Student: The target is a transcription elongation factor from Gammaproteobacteria.

Its sequence is: MVDRLPNDQSRVYFGAWVTVEDEAGEEQCYRLVGADEFDLSKGYLSINSPLARALIGKYLDDEVSVNTPEGWKVYGITGIRYEELNADK

The starting nanobody is: EVQLLESGGGEVQPGGSLRLSCAASGFTIRLRTVSWYRQAPGKQREWVSVIFNMGLTFYAESVKGRFTISRDNAKNTLYLQMSSLRAEDTAVYYCAKREQDGYERYTYWGQGTLVTVKP

Computed backbone of the complex, before any changes:
């Protein structure tokens, strides 16, 4: 059934695990989830957050800038992966 | 096929400068993220700098202000301009291109070029 599109897995959509690299060269990996399931201690980033909004639609190797209370922060996208399809299939 | 070939290493006195080059083939360097890493004898390889597809650059704290990553798109070549070199910068320097194939992330590495800063 289903499916997904391999080519589209190179873009950030809801449910993706996205790895970003910050200005110190540190990578962080987040999963883009619904606002009711965010939990930064598990890496679950709300899809409504400024960072997630900047990431949606972007491709591997793209740059994003996010305005935070501490000022603008910039990240590069270094990985995008989707875990297995649905587990109930 | 992706290949990376570093050059420009050599011996230099403290405070000196060198420019490393990394000739890339098998991909267009302007459209991808490419990085420099280094490995001193007996140590793990460490990240040095990265340039992203739109030109954003990041640097390890130990090299900020002294190293500049850049690229020449017409020559498909990545550069690392190093200045104010110190003995702790002695290492083999590698350029690297991160890749993702399905669920796997991996890195293409060059063969490396040795930089020796005399004590």
């Amino acid at each position: 059934m289903v499916d997904r599109l391999p080519n589209d897995q190179s873009r950030v959509y809801f449910g993706a695990w996205v790895t970003v690299e910050d200005e110190a060269g540190e990578e962080q990996c987040y999963r883009l989830v619904g606002a009711d399931e965010f939990d930064l201690s598990k890496g679950y980033l709300s899809i409504n957050s400024p960072l997630a909004r900047a990431l949606i639609g972007k491709y591997l190797d793209d740059e994003v800038s996010v305005n935070t209370p501490e000022g603008w922060k910039v990240y590069g996208i270094t990985g995008i992966r989707y875990e297995e399809l649905n587990a109930d299939k | 096929e992706v290949q990376l070939l570093e050059s420009g290493g050599g011996e230099v006195q403290p405070g000196g400068s060198l420019r490393l080059s990394c000739a890339a083939s098998g991909f267009t360097i302007r459209l991808r993220t490419v990085s420099w890493y280094r490995q001193a004898p007996g140590k793990q390889r460490e990240w040095v700098s990265v340039i992203f597809n739109m030109g954003l650059t990041f640097y390890a704290e130990s090299v900020k202000g002294r190293f500049t990553i850049s690229r020449d798109n017409a020559k498909n070549t990545l550069y690392l301009q190093m200045s104010s070199l110190r003995a702790e910068d002695t290492a083999v320097y590698y350029c690297a291109k991160r890749e993702q194939d399905g669920y796997e992330r991996y890195t293409y590495w060059g063969q490396g070029t040795l930089v020796t800063v005399k004590p």

Tutor: All the structures and binding effects we discuss are computed predictions, not measurements.

Student: Numbering sequentially along each chain, the first candidate changes the binder's arginine 105 to asparagine, in CDR3. What happens?

Tutor: The starting design, our reference, has no reliable pose, so Arg105 has no contacts to describe. The candidate ranks worse. It cannot be placed with confidence either, leaving the loss unexplained.

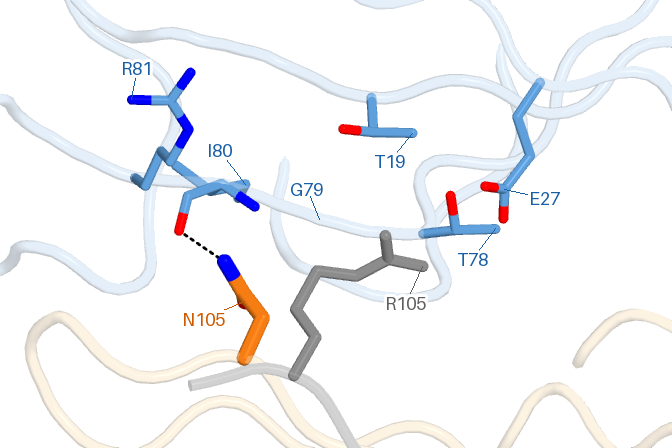
Arginine 105 (gray) to asparagine (orange), with target residues including Glu27, Gly79 and Ile80 in blue. In every panel, a dashed line is a polar contact in that particular model; the text follows the consensus of the predictions, so the two can differ.

Student: What about tyrosine 103 to glycine, in the same loop?

Tutor: The contacts of Tyr103 are likewise unknown. The ranking is essentially unchanged, and removing the ring leaves the pose unresolved.

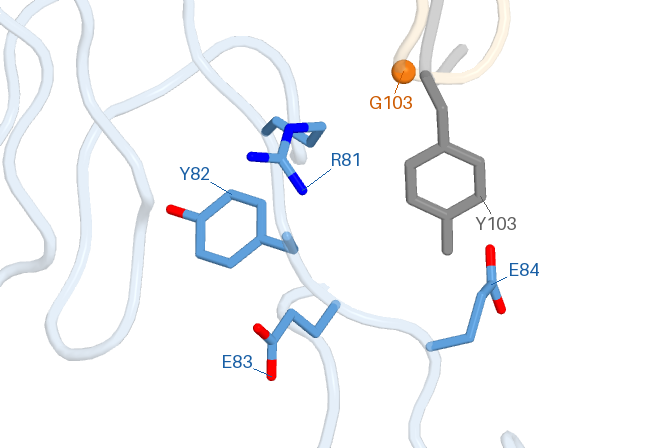
Tyrosine 103 to glycine, with target Arg81, Tyr82, Glu83 and Glu84.

Student: And tyrosine 103 to isoleucine?

Tutor: The predicted effect is about neutral. There is still no dependable pose, and the start remains the reference.

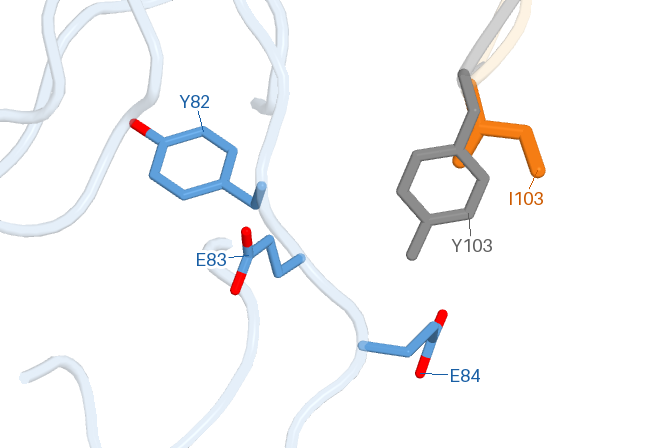
Tyrosine 103 to isoleucine, with target Tyr82, Glu83 and Glu84.

Student: In CDR1, how does threonine 33 to isoleucine fare?

Tutor: Thr33 has no assignable partners. The mutation brings a large predicted gain, and this candidate becomes the reference. A credible pose appears, with Ile33 resting against target Asp61 and Gly76 and hydrogen bonding to that aspartate through its own backbone. Isoleucine keeps threonine's branched shape but is larger and lacks the hydroxyl, so it probably fits better over the surface left open by the target's glycine.

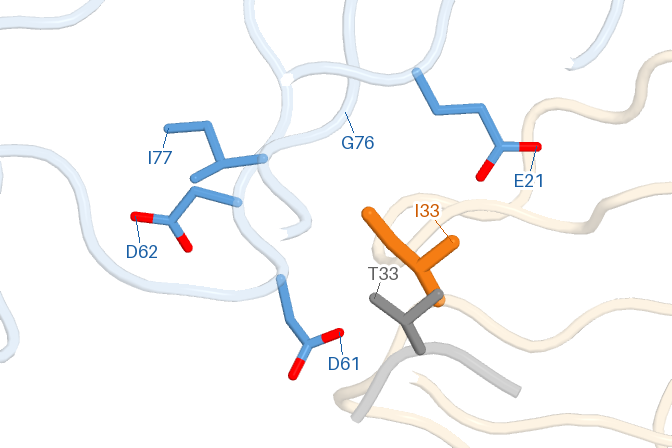
Threonine 33 to isoleucine, with target Asp61, Gly76 and Ile77.

Student: Suppose we pair asparagine 53 to proline, in CDR2, with arginine 105 to lysine?

Tutor: In the reference, Asn53 hydrogen bonds to the backbone of target Asp61, and its own backbone bonds to target Glu63. Arg105 lies against the target's Thr19 and Gly79, forms a salt bridge with Glu27 and bonds to the backbone of Thr78.

The pair ranks far worse. Pro53 only grazes its partners, Lys105 retains just the salt bridge, and binder Lys97 loses its bridge to target Asp61. Proline lacks both a side-chain amide and a backbone NH, which may matter, but the two effects cannot be separated.

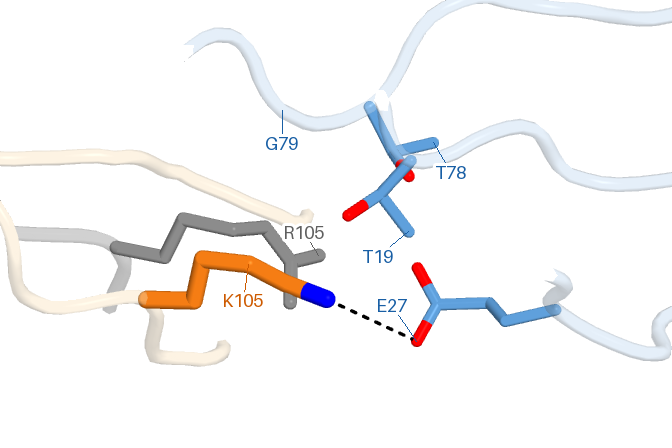
Arginine 105 to lysine, with target Thr19, Glu27, Thr78 and Gly79.

Student: What does arginine 105 to tyrosine do alone?

Tutor: It replaces the same arginine that reaches target Glu27 and Thr78. The result is a large predicted loss, with no trustworthy pose. A broad, rigid ring may fit poorly where the flexible arginine lies.

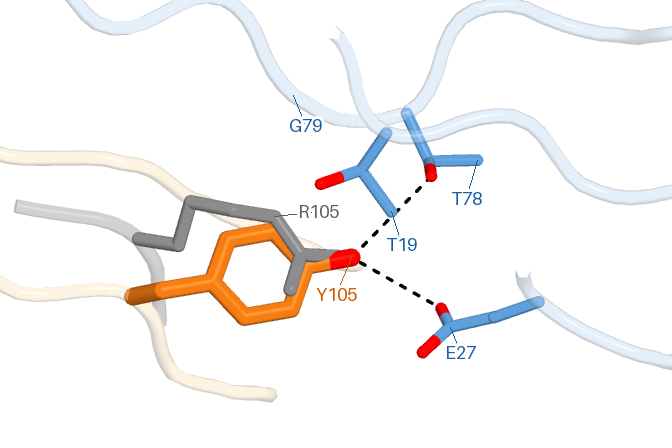
Arginine 105 to tyrosine, with target Thr19, Glu27, Thr78 and Gly79.

Student: How about phenylalanine 52 to histidine with tyrosine 59 to lysine, both in CDR2?

Tutor: Phe52 sits against target Glu63, Val74, Tyr75 and Gly76, whereas Tyr59 just brushes target Glu23. This candidate is predicted to bind far worse, and its placement becomes uncertain. I suspect the more polar histidine suits that largely nonpolar patch poorly, though the lysine could contribute.

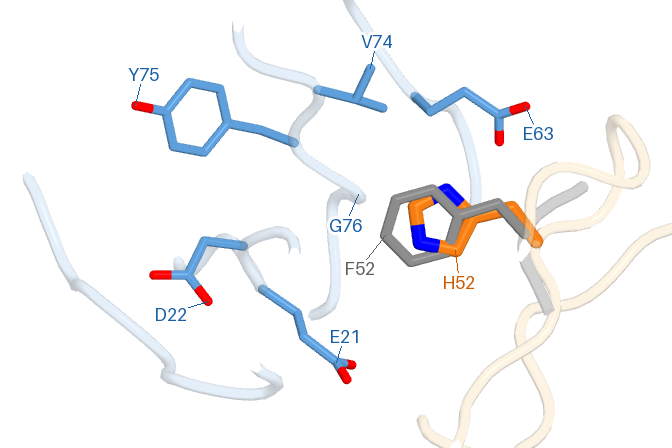
Phenylalanine 52 to histidine, with target Glu63, Val74, Tyr75 and Gly76.

Student: And phenylalanine 52 to serine, with nothing else changed?

Tutor: That isolates the ring covering the target strand from Val74 to Gly76. The predicted effect is strongly negative, and no clear pose remains. Serine is probably too small and polar to cover that surface.

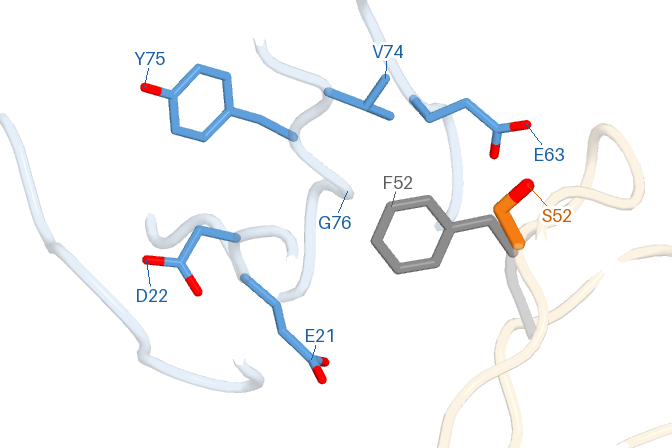
Phenylalanine 52 to serine, with target Glu63, Val74, Tyr75 and Gly76.

Student: What follows from changing isoleucine 33 to glutamine?

Tutor: Ile33 nestles against target Asp61 and Gly76. Glutamine is expected to hurt badly, and the binder has no settled position. It could offer the same backbone hydrogen bond, so the likelier cause is losing a compact, nonpolar side chain.

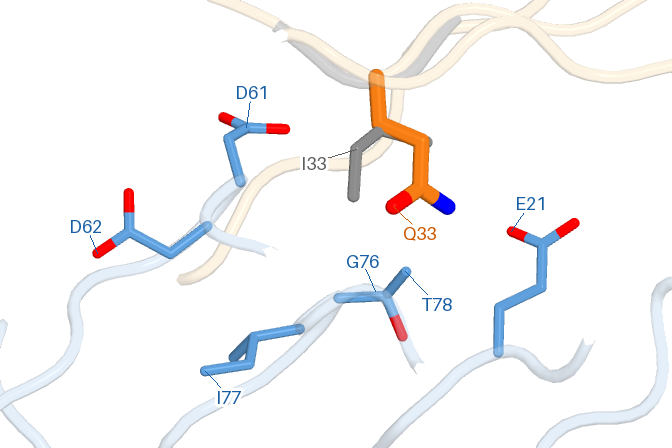
Isoleucine 33 to glutamine, with target Asp61, Asp62 and Gly76.

Student: What does tyrosine 103 to glycine do in the current reference?

Tutor: Here Tyr103 leans on target Glu84 and hydrogen bonds to it. The candidate ranks better and becomes the reference, carrying Ile33 and Gly103. The glycine only skims target Gln9 and Arg81, so contacts do not explain the gain; perhaps it lets CDR3 bend more comfortably. The same mutation is about neutral with Thr33, so its effect depends on the background.

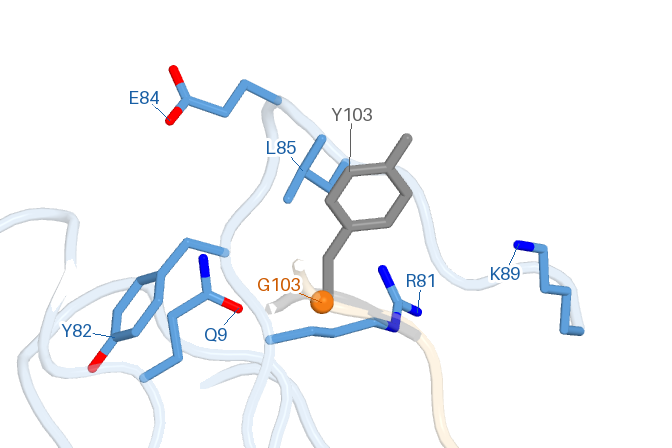
Tyrosine 103 to glycine, with target Gln9, Arg81 and Glu84.

Student: How does isoleucine 33 to phenylalanine compare?

Tutor: Again we replace the side chain beside target Asp61 and Gly76. The predicted loss is large, with no convincing pose. Being hydrophobic is apparently not enough: the ring may be too bulky, while threonine and glutamine may be too polar.

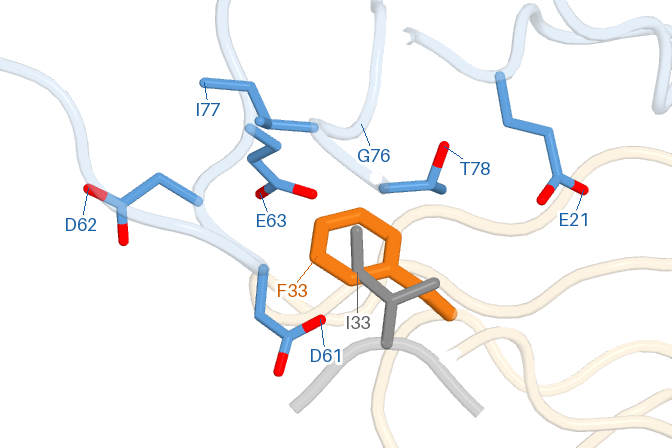
Isoleucine 33 to phenylalanine, with target Glu21, Asp61 and Gly76.

Student: In CDR3, what about glutamine 100 to arginine?

Tutor: Gln100 lies along target Gly79 and Ile80, hydrogen bonding to the latter's backbone. Arginine ranks far worse, and its contacts cannot be read reliably. A long, positive side chain may be unwelcome near target Arg11, however acidic the surface is elsewhere.

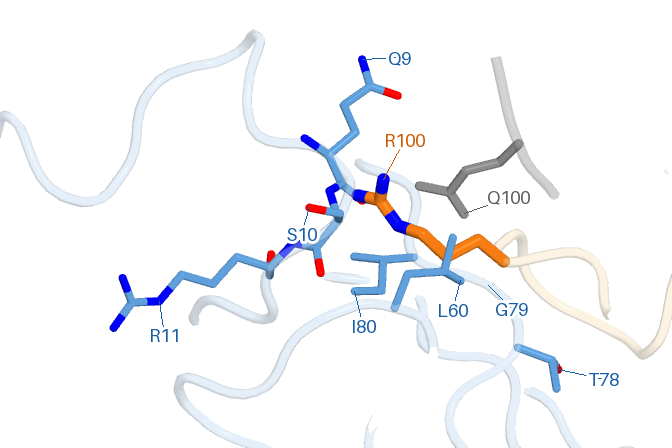
Glutamine 100 to arginine, with target Arg11, Leu60, Gly79 and Ile80.

Student: What if arginine 32 to leucine, in CDR1, accompanies arginine 105 to tyrosine?

Tutor: Arg32 presses against target Asp61 and forms a salt bridge with it, while Arg105 bridges to target Glu27. Together the mutations are expected to hurt greatly, leaving the pose undefined. Tyr105 already gives a large loss in the previous reference, so this says little about Leu32 itself.

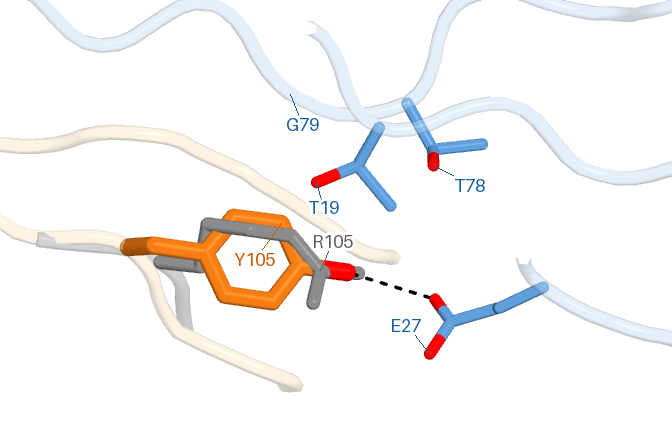
Arginine 105 to tyrosine, with target Thr19, Glu27, Thr78 and Gly79.

Student: And phenylalanine 52 to serine together with arginine 98 to asparagine?

Tutor: Phe52 covers the patch around target Val74. Arg98, in CDR3, forms salt bridges with target Glu21 and Glu27 and rests on target Thr78. The predicted effect is strongly negative, with no secure placement. Losing those charge pairs could matter, but Ser52 is damaging without Asn98, so the latter's share is unknown.

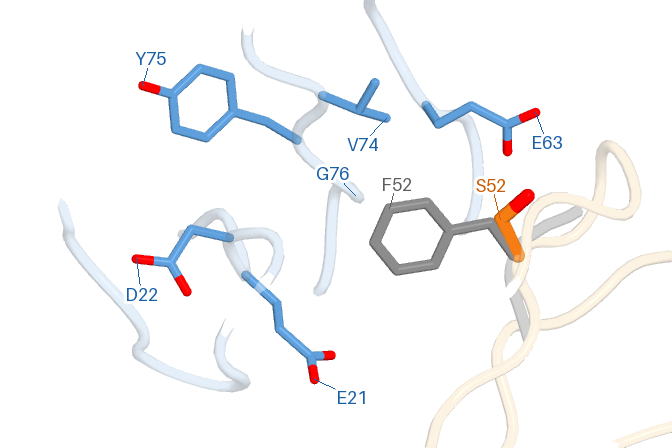
Phenylalanine 52 to serine, with target Glu63, Val74, Tyr75 and Gly76.

Student: How does asparagine 53 to tyrosine turn out?

Tutor: Asn53 now hydrogen bonds to target Asp62 and the backbone of target Asp61, while its own backbone bonds to target Glu63. The candidate is predicted to bind far worse and lacks a reliable pose. Tyrosine probably cannot reproduce the small amide's close bonding along that strand.

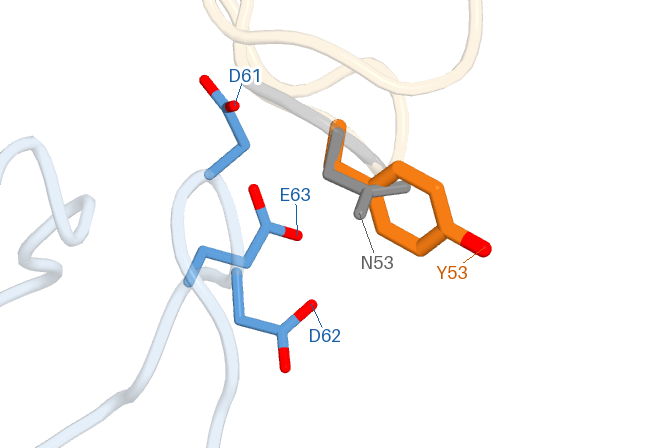
Asparagine 53 to tyrosine, with target Asp61, Asp62 and Glu63.

Student: Also in CDR2, what about valine 50 to arginine?

Tutor: Val50 makes only glancing contact with target Glu21. Arginine brings a large predicted loss, and the complex becomes uncertain. One might expect a salt bridge to that glutamate, but there may be too little room for so long a side chain.

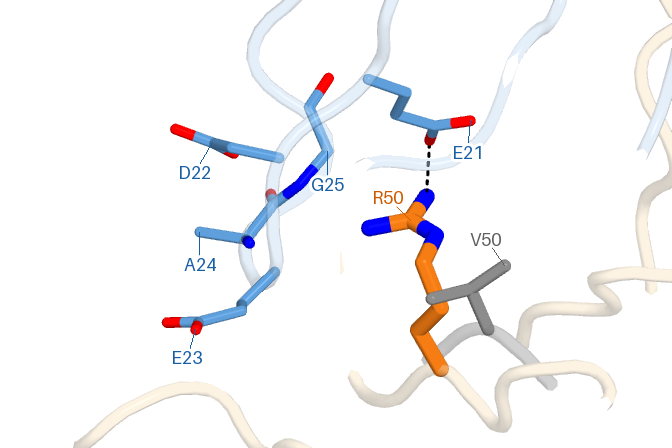
Valine 50 to arginine, with target Glu21, Asp22 and Glu23.

Student: Suppose we combine glutamine 100 to isoleucine with arginine 105 to asparagine?

Tutor: Gln100 touches target Gly79 and Ile80 and bonds to the latter's backbone. Arg105 contacts target Thr19 and Gly79 and bridges to target Glu27.

The pair is expected to help, and both mutations join the reference. Ile100 fits against target Ser10, Leu60 and Ile80. Asn105 gives up the salt bridge but still touches target Gly79 and takes over the hydrogen bond to the backbone of target Ile80. Binder Val50 also settles against target Glu21.

The mutations may complement each other, one adding nonpolar contact while the other keeps the target backbone bonded. Neither can take sole credit: Ile100 never appears alone, and Asn105 alone ranks worse in the starting design.

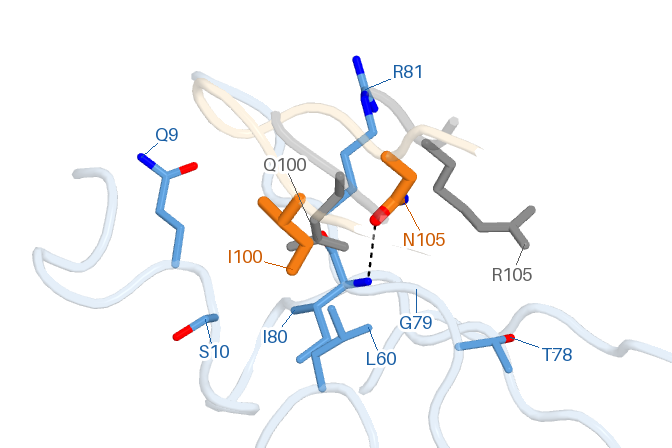
Glutamine 100 to isoleucine and arginine 105 to asparagine, with target Ser10, Leu60, Gly79 and Ile80.

Student: What does asparagine 53 to histidine do?

Tutor: Asn53 sits against target Asp61, bonding to its backbone and to target Asp62. Histidine ranks far worse, with no dependable pose. It can form hydrogen bonds too, so asparagine's size and geometry probably matter as well as its polarity.

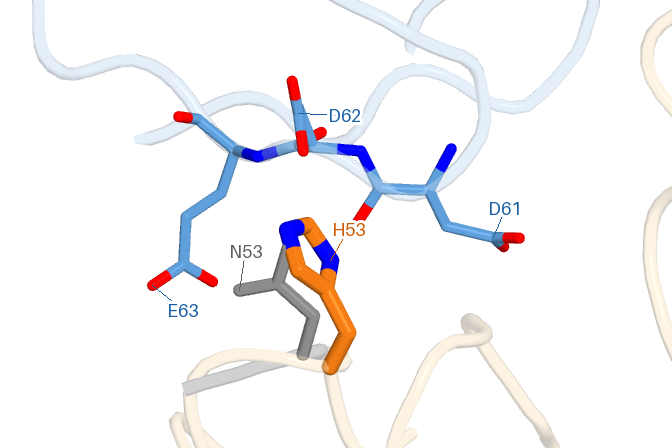
Asparagine 53 to histidine, with target Asp61, Asp62 and Glu63.

Student: Which candidate ranks best overall?

Tutor: The one combining threonine 33 to isoleucine, glutamine 100 to isoleucine, tyrosine 103 to glycine and arginine 105 to asparagine. It is predicted to bind far better than the start, with a confidently modelled interface.

Its sequence is: EVQLLESGGGEVQPGGSLRLSCAASGFTIRLRIVSWYRQAPGKQREWVSVIFNMGLTFYAESVKGRFTISRDNAKNTLYLQMSSLRAEDTAVYYCAKREIDGGENYTYWGQGTLVTVKP

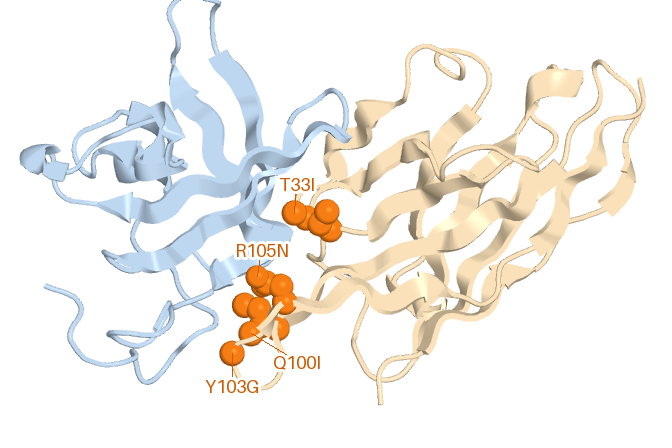
The final complex, with the target pale blue, the binder pale orange and side chains that differ from the start as orange spheres.

Student: So what does this target want from a binder?

Tutor: The predictions favor well-fitted nonpolar side chains on a site made mostly of strands. The clearest cases are the binder's branched Ile33 against target Asp61 and Gly76, and its aromatic Phe52 over target Val74 to Gly76. Beside them, they favor the small amide of Asn53, bonding to target Asp61 and Asp62. In CDR3 they prefer Gly103 once Ile33 is present, and the pairing of Ile100, by target Leu60, with Asn105, at the backbone of target Ile80.

Complementary charges surround these positions in the model. Binder Arg32 and Lys97 meet target Asp61, binder Arg98 meets target Glu21 and Glu27, and binder Glu104 meets target Arg81. The binder's framework Trp47 and its CDR2 residues Met54, Leu56 and Phe58 add further contact, although no candidate isolates any of these supporting residues.

In the binder, the predictions argue against polar or bulky replacements at 33, serine at 52, rings at 53 and tyrosine at 105. They also disfavor arginine at 50 or 100: even on this acidic target, a positive charge seems useful only where its side chain fits.